The surface covered by the binder was a stretch of beta strands, bordered by loops and parts of helices, on an ImmA/IrrE family metallo-endopeptidase from Shouchella. The binder, a 79-residue miniprotein, lay against it with two helices. None of these designs was made or assayed, so every structure and every effect on binding described here is computed.

The target, possibly a single domain of the full protein, had this sequence: MRYSTEKETRISHQLKSLGICSASDLSYENLCTVFNIDIHYHDGQSKCIFEDDYALIFLDNRLPYYEQRRVFFHELAHYLYHYGNQRKMPKPLLSLQEEQASYISLYLAMPRHIFEPALLKYESVESLQEVFELPKDMIVDRCNSLKRQRHRKVIQTKLQYKQLKHRRKREYK

The starting binder had this sequence: MEEILEYLEERLEELFERLRANKERRKAARRSGEGGSGEDEEEQRREKRELVREFLEVMAEYDEYEREAERLRREELRR

Predicted structure:
Amino acid sequence: MRYSTEKETRISHQLKSLGICSASDLSYENLCTVFNIDIHYHDGQSKCIFEDDYALIFLDNRLPYYEQRRVFFHELAHYLYHYGNQRKMPKPLLSLQEEQASYISLYLAMPRHIFEPALLKYESVESLQEVFELPKDMIVDRCNSLKRQRHRKVIQTKLQYKQLKHRRKREYK
Amino acid sequence: MEEILEYLEERLEELFERLRANKERRKAARRSGEGGSGEDEEEQRREKRELVREFLEVMAEYDEYEREAERLRREELRR
């Protein structure tokens, strides 16, 4: 994983502050209103053209709806967290931004404050797919991101406990 | 070839700004209570569709020239 807990937390906080608090708030209608986006459907490759606080997102009309949702959040990641026109960008920088957009899109499409409670409520990946309207592999990737974060927290807790135990020994001896 | 690409870039930038302005007008109309008549709202949506169509046409032209410029650059490097 190349995304940090801090970035996940920041994105979750930002979305919550904008009233995005449930999976139904992740509709195109709401997100386009909140982020000042126009969507255009065409029979061509999806892309996002943006400047400042306005974006035009082209969505490939040939894609199944859940795959179109994946692409929308990928383009949203570019709009919200990257600068500059992608058409003018050097290829090495564009490649880096595409990698970042991939993991940021998971946090936008399945924010922690919405996704973590949904994990407690729903029994299957298929149910989560219906709730978030996303492809199966995207749901699985998000689950794995939370497992990695829990593993990291467990390691940090063990280290803190060891440090406290060593400090108490020194203090009493 | 670079002159044509620069001209097309300027056209794309101009069209994008007009799309942005159209979106702002639609937002302002909604904030003022109801956005005026349904005819005004439909006219703004029609303008948006025409701007997007022209934007796509200019983008396709830009991509064609960019692809040709890249092909010529690669041929020159092989020498």
């Amino acid at each position: 994983m190349r995304y940090s807990t801090e970035k996940e937390t920041r994105i979750s906080h930002q979305l919550k502050s904008l009233g995005i608090c449930s999976a139904s708030d992740l509709s195109y209608e709401n997100l386009c209103t909140v982020f000042n986006i126009d969507i255009h459907y065409h029979d061509g490759q999806s892309k996002c053209i943006f400047e400042d606080d306005y974006a035009l997102i082209f969505l490939d009309n040939r894609l199944p709806y859940y795959e179109q949702r994946r692409v929308f959040f990928h383009e949203l990641a570019h709009y919200l967290y990257h600068y500059g026109n992608q058409r003018k960008m050097p290829k090495p920088l564009l490649s880096l931004q595409e990698e970042q957009a991939s993991y940021i899109s998971l946090y936008l499409a399945m924010p922690r404050h919405i996704f973590e409670p949904a994990l407690l409520k729903y029994e299957s990946v298929e149910s989560l797919q219906e709730v978030f309207e996303l492809p199966k592999d995207m749901i699985v990737d998000r689950c794995n991101s939370l497992k990695r974060q829990r593993h990291r927290k467990v390691i940090q807790t063990k280290l803190q406990y060891k440090q406290l135990k060593h400090r108490r020994k020194r203090e009493y001896k | 070839m670079e002159e044509i690409l620069e001209y097309l870039e300027e056209r794309l930038e101009e069209l994008f700004e007009r799309l942005r302005a159209n979106k702002e007008r639609r937002k302002a109309a909604r904030r003022s209570g109801e956005g005026g008549s349904g005819e005004d709202e439909e006219e703004q949506r029609r303008e948006k569709r025409e701007l997007v169509r022209e934007f796509l046409e200019v983008m396709a032209e830009y991509d064609e020239y960019e692809r040709e410029a890249e092909r010529l650059r690669r041929e020159e490097l092989r020498r």

Each mutant was built on the best design available at the time, which I will call the reference. At first that was the starting binder.

The first replacement was E24D, in the binder's first helix, where the glutamate only grazed the target's N36. The mutant was predicted to bind about as well as the reference and was not kept. The aspartate grazed N36 too. Elsewhere, binder K23 lost its salt bridge to target D38, binder K27 its hydrogen bond to N36, and binder F55 its contact with target F58, all without evident cost. Presumably an acid at position 24 contributed little at either length.

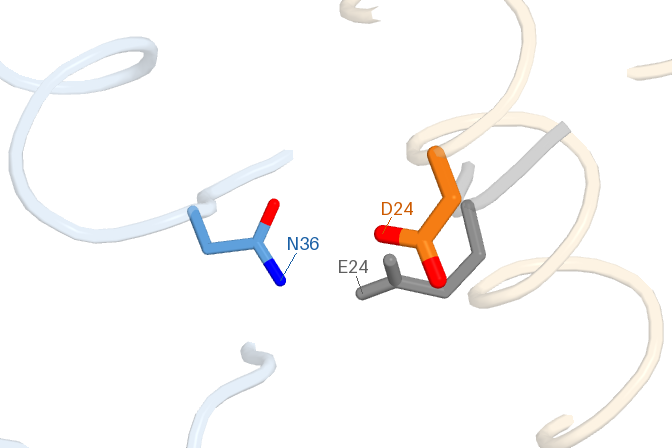
Binder E24D beside target N36, with the old side chain in gray, the new one in orange and the target's residues in blue. Only one of the repeated predictions is pictured each time, with dashes for its possible hydrogen bonds; some don't hold up in repeat predictions, and the text doesn't count them.

F16E and K23N came together, both in the first helix. F16 had rested against the target's I49, F50, E51 and Y54. K23 had lain along target N36 and Y54, making a hydrogen bond to the backbone of I37 and a salt bridge to D38. This variant was expected to bind far less tightly, and the reference stood.

E16 still touched I49 and paired with target R87, but it brought a negative charge close to E51. N23 hydrogen-bonded to N36 and stayed against Y54. Binder E9 picked up target N85, R87 and K88, while binder R20, K48 and D63 lost their respective contacts with D53, D38 and R87. Putting a carboxylate on a largely nonpolar patch, next to another acid, seems the likeliest trouble, although its effect could not be separated from that of K23N.

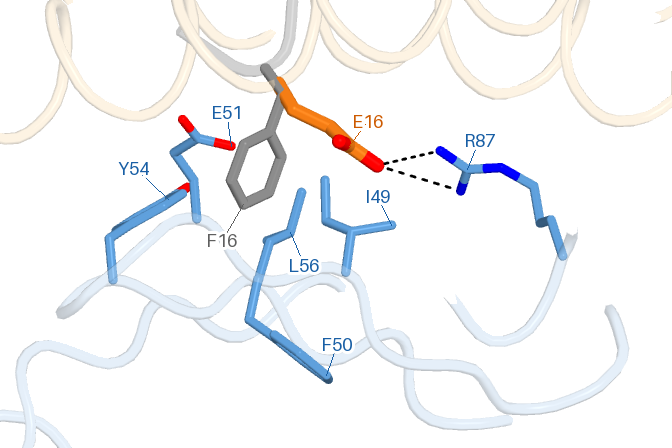
Binder F16E with target I49, F50, E51, Y54, L56 and R87.

The next mutant combined F16L with E24D, exchanging the ring that sat on target I49, F50, E51 and Y54 and shortening the acid near N36. In the model the pair was neutral for binding, so neither was retained. Leucine reached the same target residues as phenylalanine, D24 still brushed N36, and binder K27 again lost its hydrogen bond. Since E24D alone had also been neutral, I inferred that position 16 could manage without an aromatic ring if it kept a sizeable nonpolar side chain.

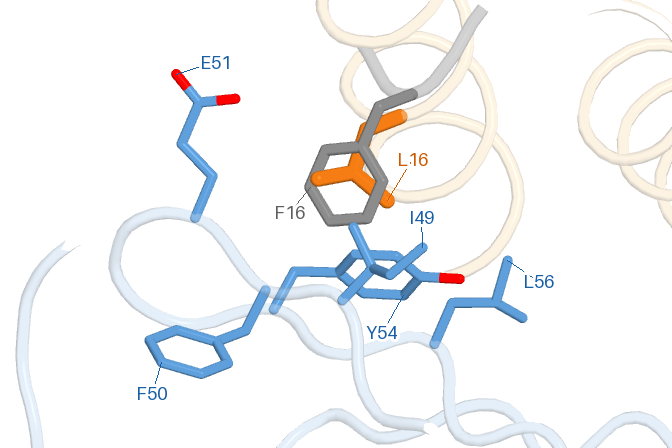
Binder F16L with target I49, F50, E51, Y54 and L56.

E9D and Y62L changed one residue in each helix. E9 had made only glancing contact with target K88, and Y62 had leaned on target R87. The computed binding was essentially unchanged, as was the reference. D9 made no lasting contact, while L62 took over the packing on R87. An arginine offers a long aliphatic stem and a flat head, and leucine apparently made an adequate neighbor for it.

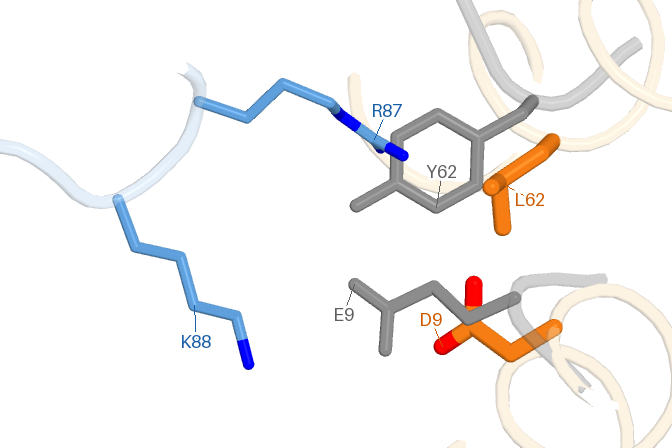
Binder Y62L and E9D with target R87 and K88.

R26K, in the first helix, was paired with F55H, in the second. R26 had formed a salt bridge with target D38, and F55 had covered the strand residues I49 and F58. The mutant was predicted to bind less avidly than the reference and was dropped.

K26 kept the charge but found no stable partner, and H55 left I49 and F58 for the target's L56. The binder's own L56 gained a contact with target H42, and binder D63 a salt bridge with K47, while binder K27 let go of N36. Either replacement could have done the damage: lysine lacks the reach and forked hydrogen bonding of arginine, and histidine is a smaller, more polar cover for hydrophobic side chains.

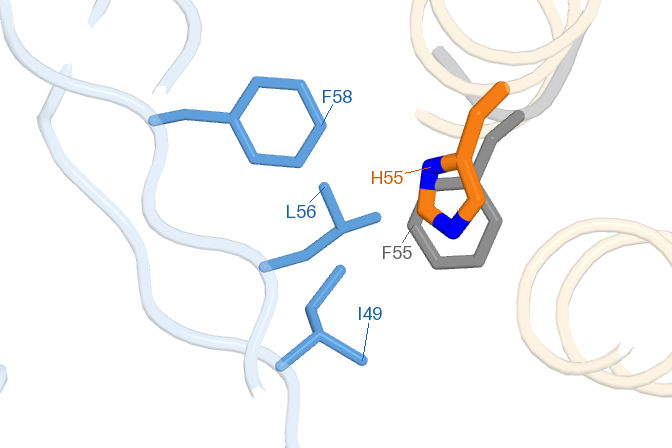
Binder F55H with target I49, L56 and F58.

E9K reversed the charge of the binder residue that skimmed target K88. The variant was expected to bind about as tightly as the reference, and it went no further. K9 and binder L12 both settled against target M89, while binder Y62 and D63 lost touch with R87. The gains may have offset the losses, or this edge of the interface may simply have mattered little.

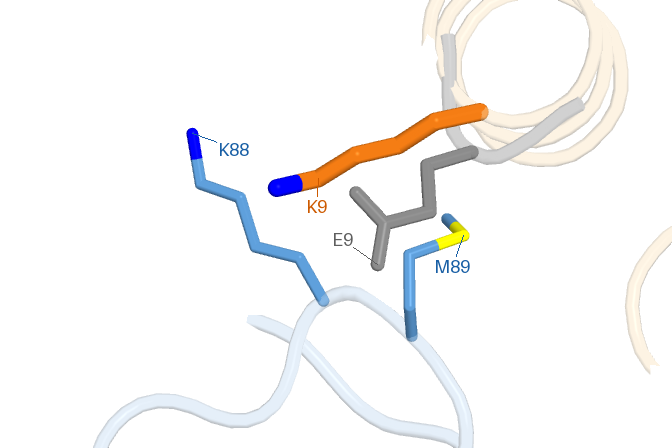
Binder E9K with target K88 and M89.

K27L removed the first-helix amine that hydrogen-bonded to target N36. As modelled, this made no real difference to binding, and the lysine stayed. The leucine came only into light contact with target T33 and N36, and binder Y62 slipped off R87. The hydrogen bond looked dispensable, as often happens with exposed polar groups that water can satisfy equally well.

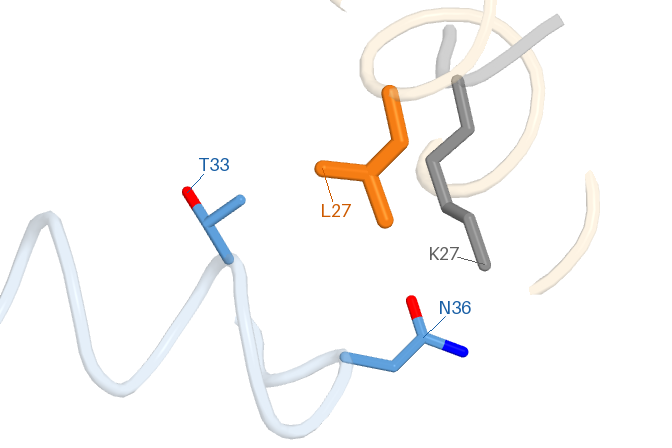
Binder K27L with target T33 and N36.

K23Y and M59D were introduced together. K23 had engaged target N36, I37, D38 and Y54, and M59, in the second helix, had rested against target K47. The computed effect on binding was favorable, and this mutant became the reference.

Y23 spread over N36, D38 and Y54, giving up the lysine's salt bridge and its hydrogen bond to I37. D59 formed salt bridges to both K47 and R87. Binder L19 came off Y54, and binder K48 off D38. Both replacements made chemical sense, with a broad ring against a shallow surface and an acid between basic side chains, but neither was tested alone, so the credit belonged to the pair.

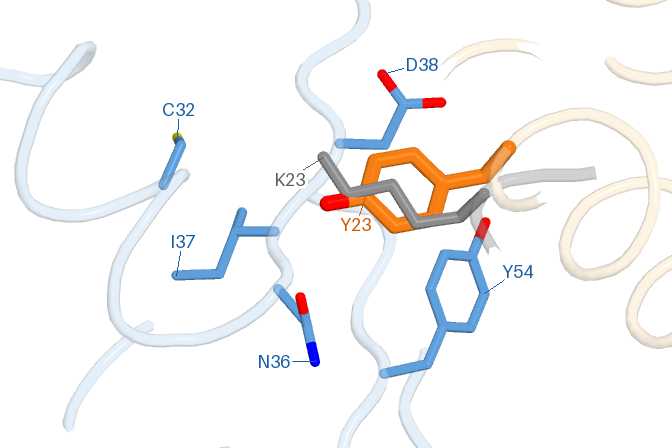
Binder K23Y with target C32, N36, I37, D38 and Y54.

On that background, R26Y replaced the binder arginine that paired with target D38. The mutant was predicted to bind far less avidly than the reference and was discarded. It could not be placed on the target with any confidence, so there were no new contacts to interpret. Together with the earlier mutant containing K26, this suggested that the arginine's salt bridge was important, though the bulk of the tyrosine may also have interfered.

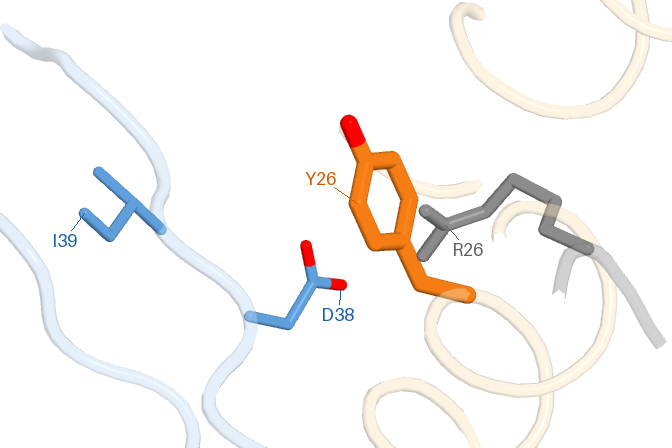
Binder R26Y, overlaid on the earlier design's pose, with target D38 and I39.

E24F returned to a first-helix glutamate that, in the current reference, had no persistent contact with the target. This variant was expected to bind more tightly, and it was adopted as the reference. The ring lay against target N36 and Y54. Nearby, binder Y23 gained a hydrogen bond to the backbone of C32, and binder K27 one to the backbone of T33. Aspartate had done nothing here, so the benefit probably came from a large nonpolar group covering surface that the acids had left open, perhaps also seating the helix better.

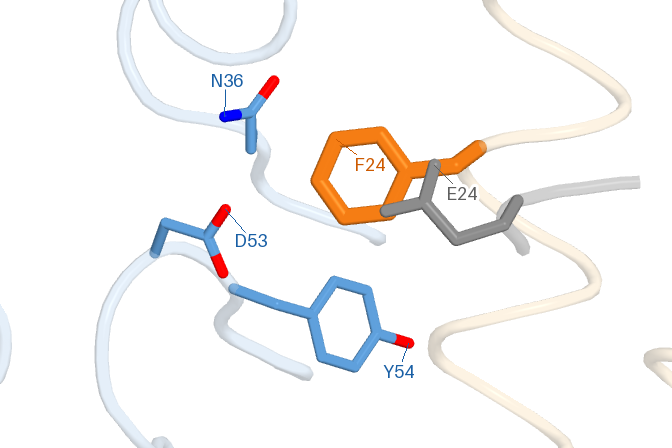
Binder E24F with target N36, D53 and Y54.

R20K altered a first-helix arginine that formed a salt bridge with target D53 and lay against Y54. The prediction was for much the same binding, so the arginine was retained. Lysine kept the contact with Y54 but lost the salt bridge. That ion pair, on a target loop, apparently added little, and either long side chain could supply the packing.

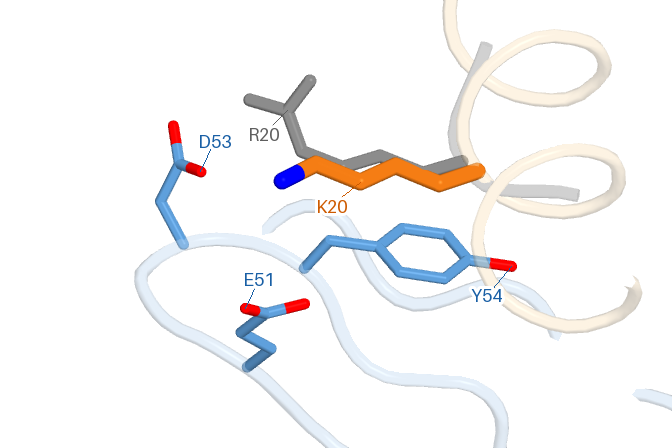
Binder R20K with target E51, D53 and Y54.

K48F was in the second helix. In this reference the lysine lay against target D38, formed a salt bridge with it and hydrogen-bonded to the backbone of I39. Computed binding improved, and the mutant took over as the reference.

The phenylalanine gave up those polar interactions and packed on target D38 and L56. Binder L19 regained Y54 and binder F24 reached D53, while binder Y23 lost a contact with I37. Covering the exposed leucine was plausibly worth more than the lysine's bonds, which came at the price of shedding water. Binder R26 also remained to pair with D38.

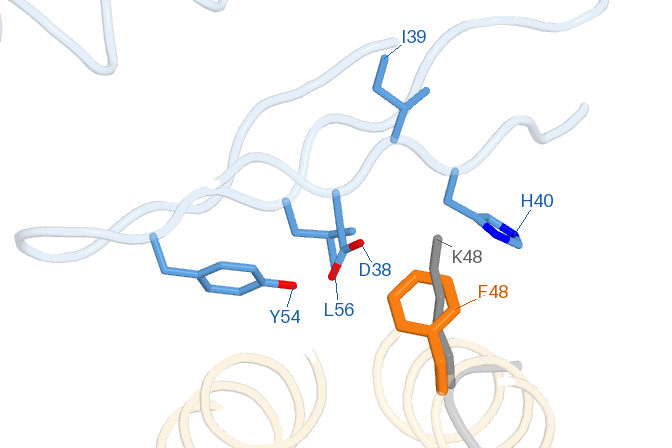
Binder K48F with target D38, I39, H40, Y54 and L56.

R20K was then tried on the F48 background, where the arginine still engaged target D53 and Y54. The mutant was predicted to bind just as the reference did and was not carried forward. This time the lysine formed salt bridges with both D52 and D53 of the target, and it still touched Y54. Neither losing nor adding ion pairs on this loop had mattered much, which argued that their exact arrangement was unimportant.

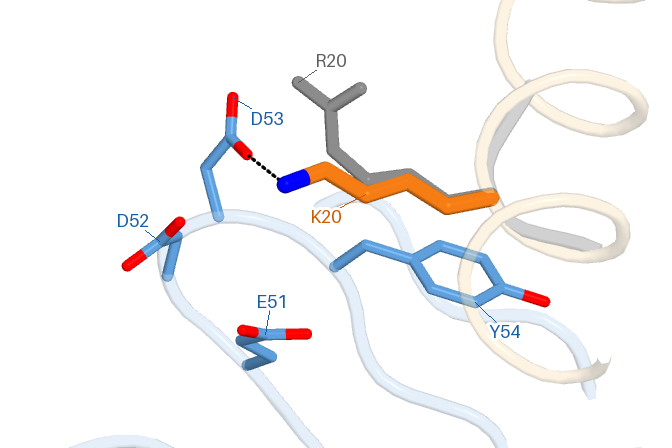
Binder R20K with target E51, D52, D53 and Y54.

R53E reversed a charge in the binder's second helix, at an arginine with no stable target contact. The variant was expected to bind as well as the reference, which stayed in place. The glutamate found no partner either, and the position was probably too far from the target for its charge to count.

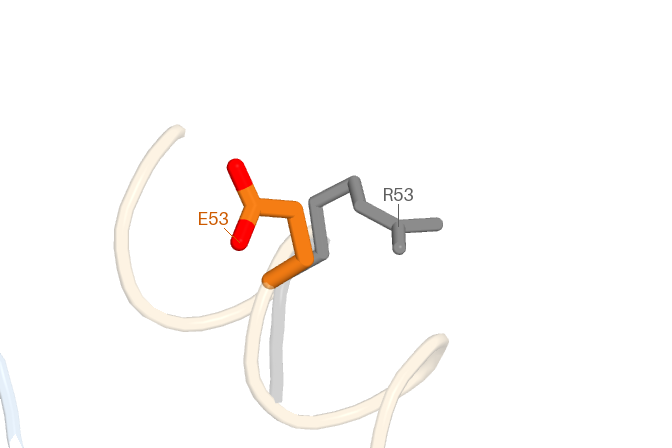
Binder R53E, with no target residue near enough to be drawn.

E17S trimmed a first-helix glutamate that made no regular contact with the target. This was modelled as a neutral change and was not kept. The serine also stayed clear of the target. Although next in sequence to F16, this side chain presumably pointed away from the interface with the turn of the helix.

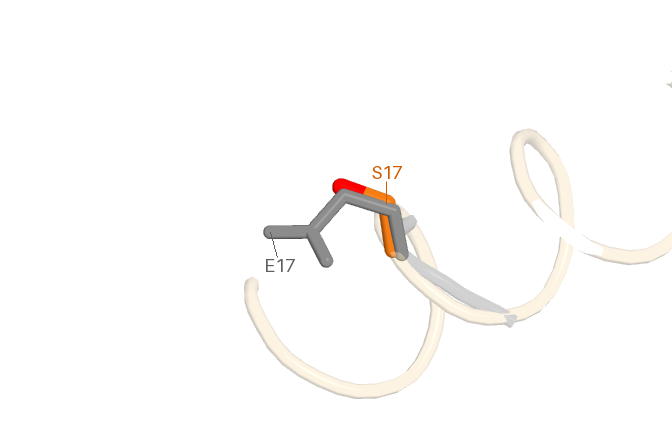
Binder E17S, with no target residue within drawing range.

The best design overall was therefore the one carrying K23Y, M59D, E24F and K48F. It was predicted to bind far better than the starting binder, and its interface was modelled with confidence.

Its sequence was: MEEILEYLEERLEELFERLRANYFRRKAARRSGEGGSGEDEEEQRREFRELVREFLEVDAEYDEYEREAERLRREELRR

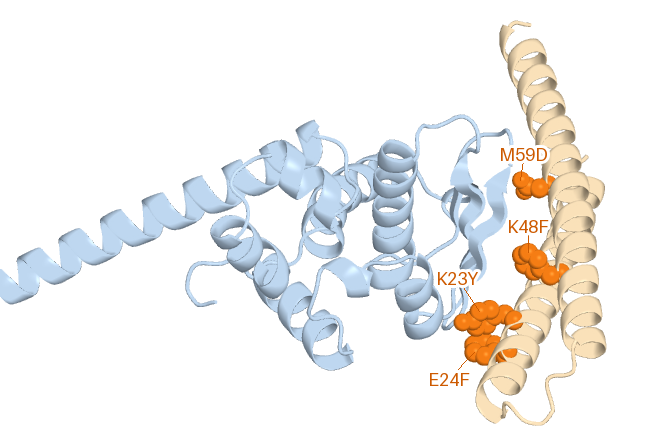
The final complex, with the target in pale blue, the binder in pale orange and the side chains that differ from the start as orange spheres.

Taken together, the predictions favored nonpolar cover over the target's strands. Binder F16, or a leucine in its place, lay on target I49, F50 and Y54, and binder F55 on I49 and F58, supported by the untested binder residues V52 and L56. The clearest individual gains came from extending that cover with phenylalanine at binder position 24, beside target N36, and at 48, over target D38 and L56. Tyrosine at 23 was favored in company with aspartate at 59, which faced target K47 and R87. Among the charges, the models argued most strongly for keeping arginine at 26 opposite target D38.

They disfavored tyrosine at 26 and, with the caution due to paired replacements, glutamate at 16 with asparagine at 23, and lysine at 26 with histidine at 55. Binder positions 9, 17, 20, 27, 53 and 62 tolerated what was tried, and rearranging polar contacts around the rim brought no predicted gain.